Fitting a minibinder to a TetR family regulator

A cysteine lies among the hydrophobic side chains of this helical site, with glutamates and arginines around the edges. It belongs to our target, a putative TetR family transcriptional regulator from Caenibius. Every structure and change in binding here comes from computer prediction, with nothing measured at the bench.

Here is the target: MSTSSDNTIAPMGRQAQKSLRTRERLIESTITLIRQGGLAAASAKRIADGAGMTWGAAQHHFGSKEQILEAIVARSHESFVSRFADMDASPPVEERIESFLTRMWAHYRSEAYLATIEIIMADRGPEQENIRLTAFEWPNPDHVEMMTRIFGDRGVSPEELLEALIFVHCLLTGLAIQELLENDTGRLEGHLRRCQRMLASILQAEG

And here is the starting binder, 79 residues long: SSDLENSKEAQKILRKAYKKLKKIIKKNKKDPSKGLEEAFDYIVKVYEENPDKITIRQVTALVLVANILYYREARKLSR

A model of the two together, with the target as the first chain:
């Protein structure tokens, strides 16, 4: 006696949730494999096994392993801005720089971002160029809005603010690569000082 | 800013910097992390000494080069 709308909504809603969770499991399986054994350890079969399915079943959600790798890179970009949602221009600029860099580093030391580094830096031939182009796609209006909210009082153009963000991104990626390959991260303070010097110069702050 | 990116002086500065980054990384093959840190120190200095001649985007390109050079050397040692 239930209406057809109730039955239709329940199966479709449950199928959509299941599909989203399946995609998340495939992504997390891939990140885990990369972090444990590098990109080479993340074969299509191992990815699917780690997600509890066959590769044939996984292909209904991602047409190829490369699509999973691209999704990992894209997801890293999408979550970034939310880390800064409560920052604004109220504190002294030197304090804003320090807080900004601390939040930046929290992003770059995550397991998801470290997997992204391995994906970007892989020497896999022509297909790898497309992944690198995707990884460096800028500008994003959300990034410009974020940087303007935090540092817009400094008389620096929105374009220069975005370029400052990209500089910090690239330099902290170097620190993340050191963590990835050498397991000794006693270099954090040095890299943060380099970012601070550059930001102080750009933002016209006493450094 | 696009005018600064295309200037002959900017290109001369960047070509010199690229060659220097290769030398820094090459001389530090036994300690690639030291090489990367020296490269970044040099890159920041290049910008500080030439703020009207090169752009932040151009400086960032040097950082990317240093990261790639470092990764290739450090990967050899981690094997």
């Amino acid at each position: 006696m239930s209406t057809s709308s109730d039955n239709t909504i329940a199966p479709m809603g449950r199928q959509a949730q299941k599909s989203l969770r399946t995609r998340e499991r495939l992504i997390e399986s891939t990140i885990t494999l990369i972090r444990q054994g590098g990109l080479a350890a993340a074969s299509a079969k191992r990815i699917a096994d780690g997600a509890g399915m066959t590769w044939g079943a996984a292909q209904h959600h991602f047409g190829s392993k490369e699509q999973i790798l691209e999704a990992i890179v894209a997801r890293s970009h999408e979550s970034f801005v939310s880390r800064f949602a409560d920052m604004d221009a109220s504190p002294p600029v030197e304090e804003r720089i320090e807080s900004f860099l601390t939040r930046m580093w929290a992003h770059y030391r995550s397991e998801a971002y470290l997997a992204t580094i391995e994906i970007i830096m892989a020497d896999r031939g022509p297909e790898q160029e497309n992944i690198r182009l995707t990884a460096f796609e800028w500008p994003n209006p959300d990034h410009v809005e974020m940087m303007t909210r935090i540092f817009g009082d400094r008389g620096v153009s929105p374009e220069e603010l975005l370029e400052a963000l990209i500089f910090v991104h690239c330099l902290l990626t170097g620190l993340a690569i050191q963590e990835l390959l050498e397991n000794d991260t006693g270099r954090l303070e040095g890299h943060l000082r380099r970012c601070q010097r550059m930001l102080a110069s750009i933002l016209q702050a006493e450094g | 800013s696009s005018d600064l990116e295309n200037s002959k002086e900017a290109q001369k500065i960047l070509r010199k910097a690229y060659k220097k980054l290769k030398k820094i990384i090459k001389k530090n093959k036994k300690d690639p992390s030291k090489g990367l840190e020296e490269a970044f120190d040099y890159i920041v200095k290049v910008y500080e000494e030439n703020p009207d001649k090169i752009t932040i985007r151009q400086v960032t390109a040097l950082v990317l080069v240093a990261n790639i050079l470092y990764y290739r050397e450090a990967r050899k040692l981690s094997r």

The binder's third and fourth helices face the site, with helix 4 crossing that cysteine, C170. Each candidate is built on the working design, our best so far, and compared with it.

We begin with F to Y at position 40 and S to L at 78. In helix 3, F40 rests against the target's L171 and H191; in helix 4, S78 only grazes L181. The prediction is a much better binder. Y40 keeps both neighbors and adds R194, while L78 settles against L181. Fuller packing at either spot could explain the gain, and both changes enter the working design.

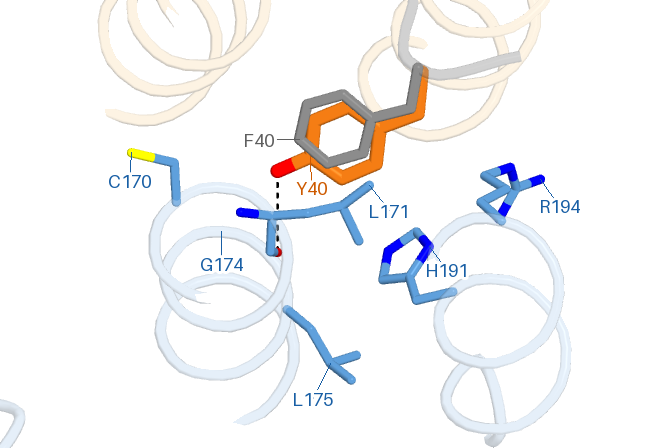
F to Y at 40 near L171, H191 and R194, with the old side chain gray, the new one orange and target residues blue. The close-ups each come from a single predicted structure, whose polar contacts are dashed; a bond that most other predictions lack is treated as absent in the text.

Next come R to I at 57, L to V at 62 and L to M at 78, all in helix 4. R57 forms salt bridges with the target's E159 and E163, L62 has no lasting contact, and L78 touches L181. This candidate is classed as strongly reducing predicted affinity. I57 trades the bridges for packing on E163 and I166, and M78 still meets L181. These contacts don't single out a cause.

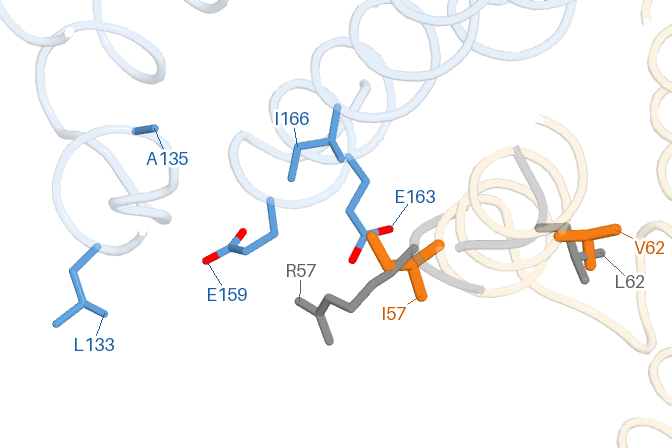
R to I at 57 and L to V at 62, with target E159, E163 and I166.

Now take L to P at 62, which makes no regular contact, and N to H at 67, which hydrogen-bonds to the backbone of the target's C170. When these are modeled, the complex is greatly destabilized, and no reliable pose emerges. Proline may disrupt helix 4, or histidine may not fit where asparagine did.

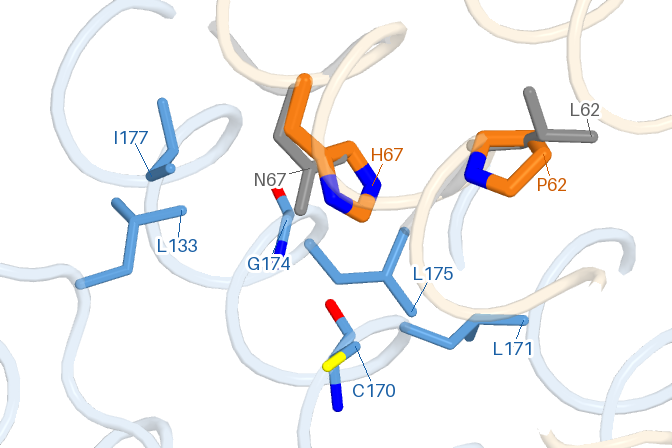
N to H at 67 and L to P at 62, with target C170, L171 and G174.

Back on helix 3, we have D to E at 41 and Y to E at 42. D41 pairs with the target's R194, while Y42 stays clear of the interface. Predicted affinity is higher than the working design's. E41 bridges both R194 and R197, and binder E37 also picks up R194. Glutamate's longer reach may help, though E42 could contribute without touching the target. We keep both.

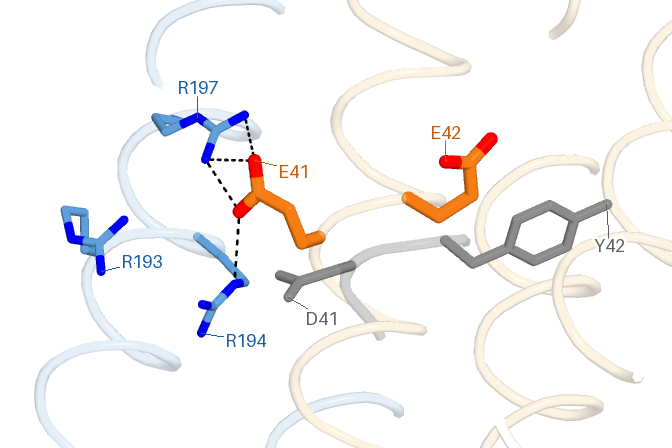
D to E at 41 and Y to E at 42, with target R193, R194 and R197.

The next candidate has Y to F at 40, E to D at 41 and I to V at 56. Y40 now hydrogen-bonds to the target's L171 backbone, E41 holds its two arginines, and I56 lies against E163 and I202. The model gives a much worse binder. The hydrogen bond and the R197 bridge disappear, while the smaller V56 keeps the same neighbors. Several modest losses may be adding up.

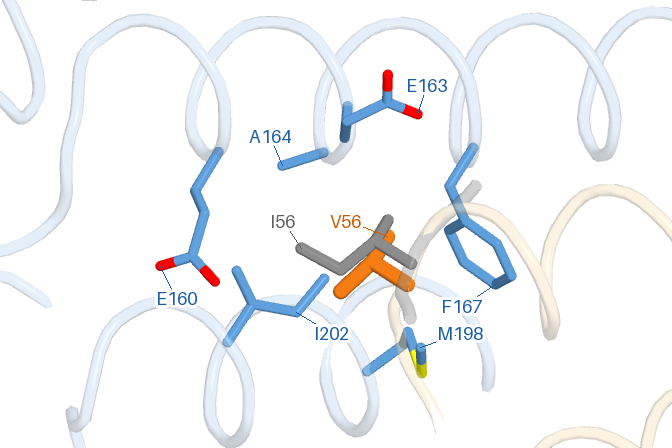
I to V at 56, with target E163, F167 and I202.

Consider Y to K at 40, the ring against L171 and H191, and L to F at 64, which rests on C170. This pair is predicted to be strongly affinity-reducing. K40 still hydrogen-bonds to the L171 backbone, so that bond alone seems insufficient. The missing ring may matter, as may F64's loss of contact with the target.

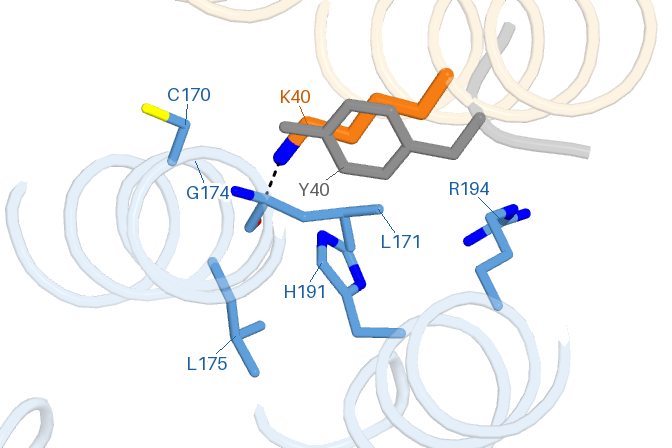
Y to K at 40, with target L171, H191 and R194.

Then we have Y to F at 40 and L to S at 78, the residues bonded to L171's backbone and packed against L181. In the model, the complex is destabilized. F40 has no hydroxyl to offer, and S78 scarcely reaches L181. This supports the original pair of changes without dividing the credit.

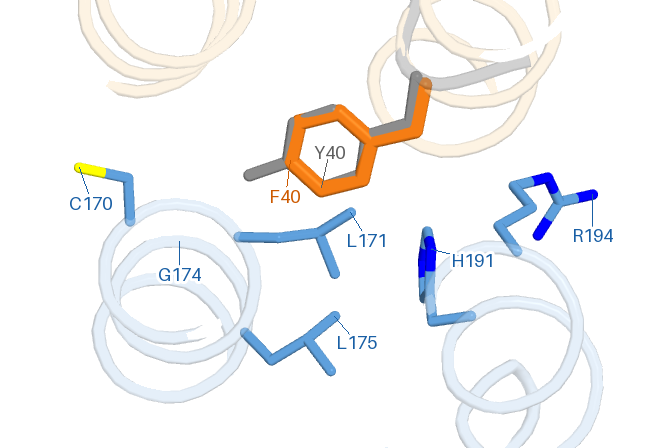
Y to F at 40, with target L171, G174 and H191.

In helix 4, we try R to W at 57, a partner of the target's E163, and T to E at 60, which nestles against I166, F167 and C170. Computed affinity is far lower, with no dependable pose. Burying a charge in that hydrophobic patch is a likely problem, although the bulky tryptophan could also interfere.

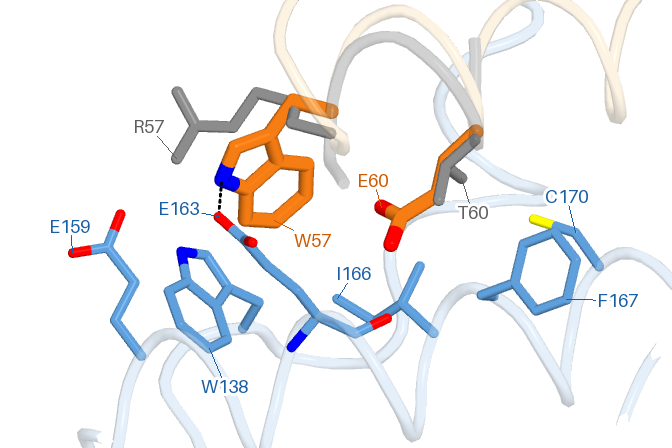
T to E at 60 and R to W at 57, with target E163, I166, F167 and C170.

Now helix 3 takes K to D at 34, E to D at 37 and V to R at 44. K34 brushes the target's R187, E37 bridges R187 and R194, and V44 lies against R194 and R197. We get a much worse predicted binder. Both aspartates pair with R187, but D37 no longer bridges R194. R44 puts a positive charge beside R197, and E41 loses its bridge there, so repulsion is a plausible cause.

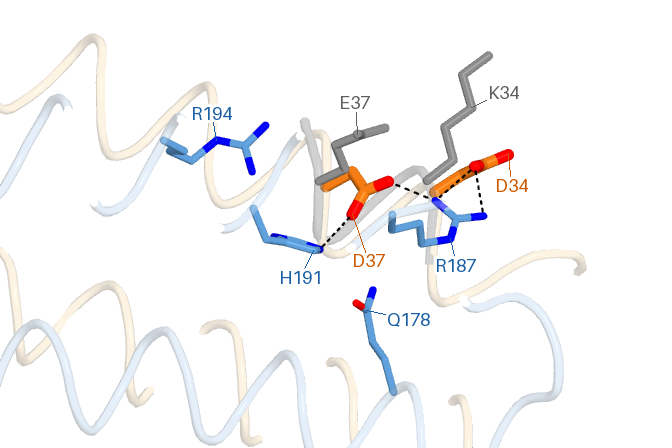
E to D at 37 and K to D at 34, with target R187, H191 and R194.

What about E to S at 37, E to A at 41 and R to A at 72? The two glutamates bridge the target's R187, R194 and R197 between them, and R72 just skims E129. The computed classification is roughly affinity-neutral. S37 hydrogen-bonds to R194 and A41 packs against it, but their salt bridges are gone. Those bridges may be worth less than they look, unless A72 offsets their loss. The working design stays.

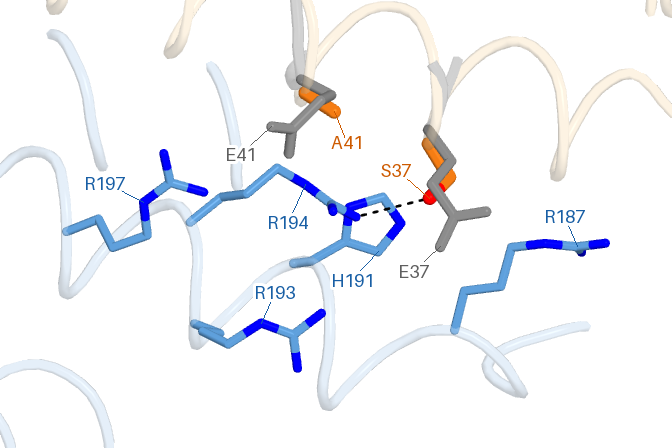
E to S at 37 and E to A at 41, with target R187, R194 and R197.

Next are R to N at 57, V to K at 59 and I to V at 68. R57 pairs with the target's E163, V59 touches F167 and M198, and I68 touches I131. The modeled complex is severely destabilized and has no trustworthy pose. I suspect the lysine, charged and facing hydrophobic neighbors, but it isn't tested alone.

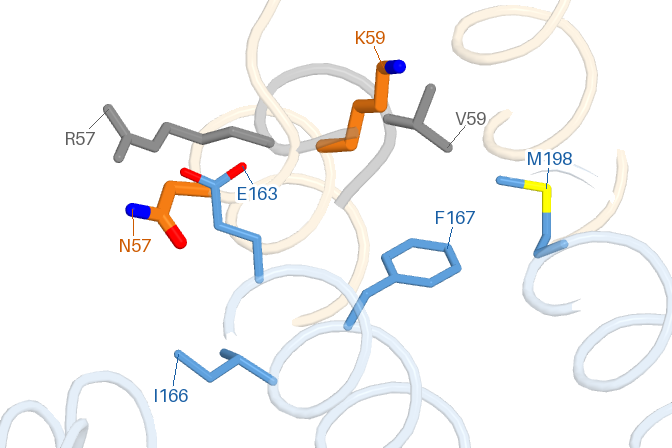
V to K at 59 and R to N at 57, with target E163, F167 and M198.

We turn to L to M at 14, in helix 2, with E to Q at 73 and R to K at 75, in helix 4. None of the old residues holds a contact with the target. Predicted affinity comes out higher. K75 grazes L181, and M14 and Q73 remain out of contact, so the interface offers little explanation. All three join the working design.

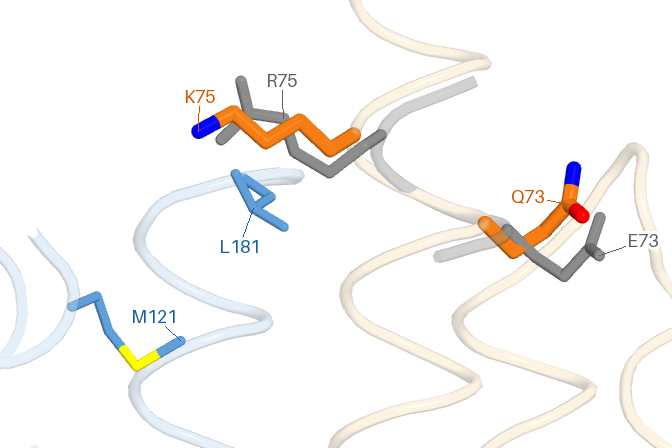
R to K at 75 and E to Q at 73, with target M121 and L181.

Take K to F at 34, which brushes the target's R187, and Y to A at 70, which packs against Q178 and E182 and hydrogen-bonds to the latter. The result is predicted to bind much worse. F34 hardly reaches L181, A70 loses the target, and binder S33 gives up its hydrogen bonds to Q178 and E182. The tyrosine probably supports this whole polar corner.

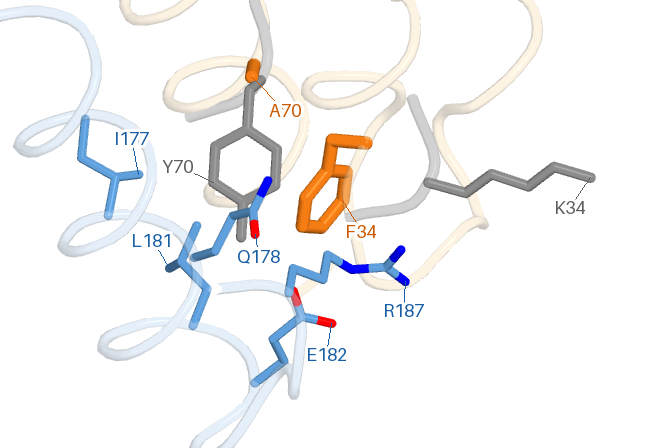
Y to A at 70 and K to F at 34, with target Q178, L181, E182 and R187.

Then come L to S at 36 and I to K at 56. L36 lightly touches the target's G174, Q178 and H191, while I56 sits against E160, E163 and I202. These changes sharply reduce computed affinity. The pose shifts: S36 hydrogen-bonds to Q178, K56 keeps only I202, and Y40 loses its backbone bond. Despite the nearby acids, lysine finds no salt bridge, suggesting that this spot favors hydrophobic packing.

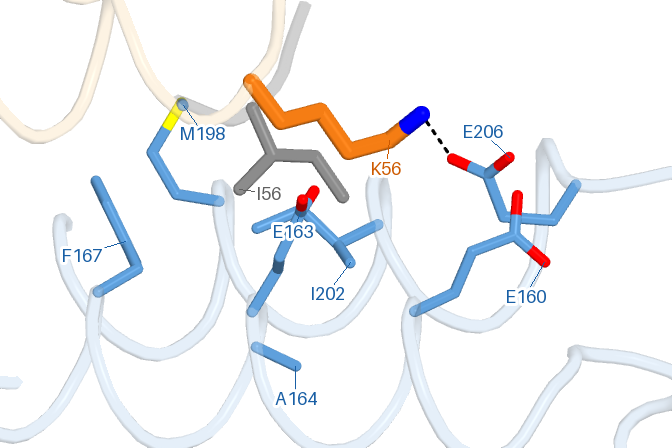
I to K at 56, with target E160, E163 and I202.

Now we make V to A at 44, against the target's R194 and R197, and R to E at 57, bridged to E159 and E163. The modeled complex is essentially unaffected. A44 packs on R194 and M198, and E57 sits beside E163 despite their like charges. Unless the alanine compensates, R57's bridges seem dispensable, which points suspicion at its companion changes in earlier candidates. We keep the working design as it is.

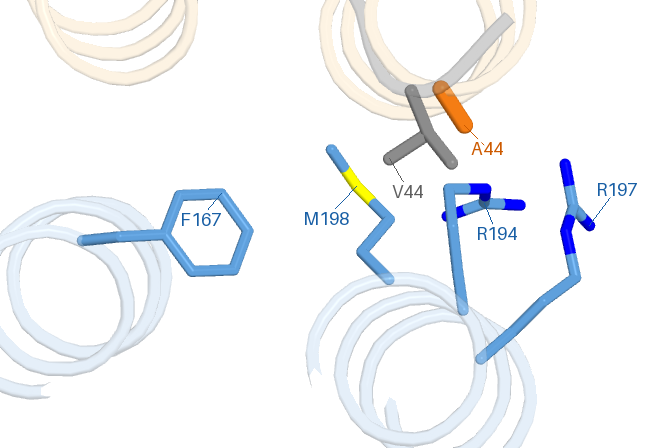
V to A at 44, with target R194, R197 and M198.

Another candidate combines S to E at 33, E to W at 41 and Y to L at 71. S33 hydrogen-bonds to the target's Q178 and E182, E41 bridges R194 and R197, and Y71 touches M121 and L181. Predicted affinity is lower. The binder adopts a different pose, with E33 paired to R187, W41 against E163, F167 and M198, and L71 against L181 and E182. Tryptophan may be drawn to the hydrophobic patch at the expense of the original fit.

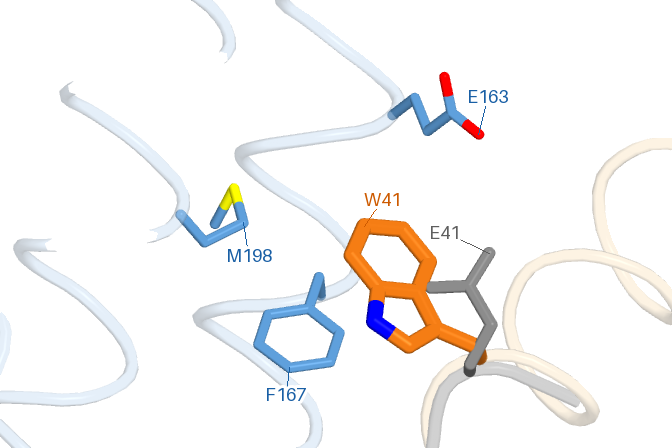
E to W at 41, with the old binder laid onto the new pose beside target E163, F167 and M198.

The best design overall carries M14, Y40, E41, E42, Q73, K75 and L78. It is predicted to bind far better than the start, with a confidently modeled interface.

Its sequence is: SSDLENSKEAQKIMRKAYKKLKKIIKKNKKDPSKGLEEAYEEIVKVYEENPDKITIRQVTALVLVANILYYRQAKKLLR

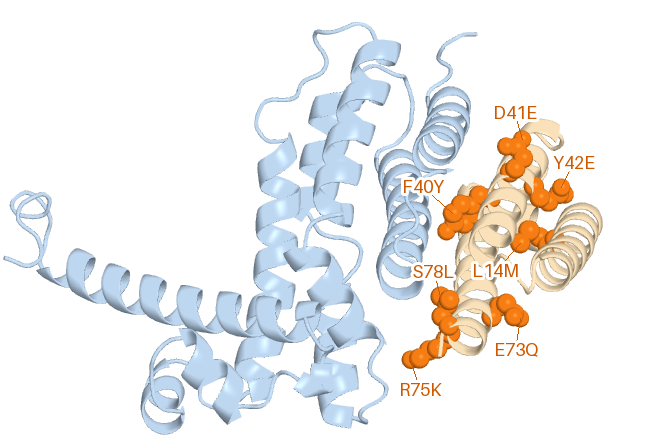
The whole final complex, with the target pale blue, the binder pale orange and side chains that differ from the start as orange spheres.

So what does this target want? Remembering that the changes always came in groups, the predictions favor an intact helix 4 with compact, uncharged side chains, I56, V59, T60, V63 and L64, over the target's I166, F167, C170, L171, M198 and I202. They favor asparagine at 67 for the C170 backbone, tyrosine at 40 for L171 and H191, and Y70 with S33 for Q178 and E182. Y71 and L78 cover L181.

Acids at binder positions 37 and 41 suit the target's arginines, but their salt bridges, like those from 57, appear negotiable. The predictions argue against charges at 56, 59 and 60, arginine at 44, proline in helix 4, and large aromatics at 41 or 64.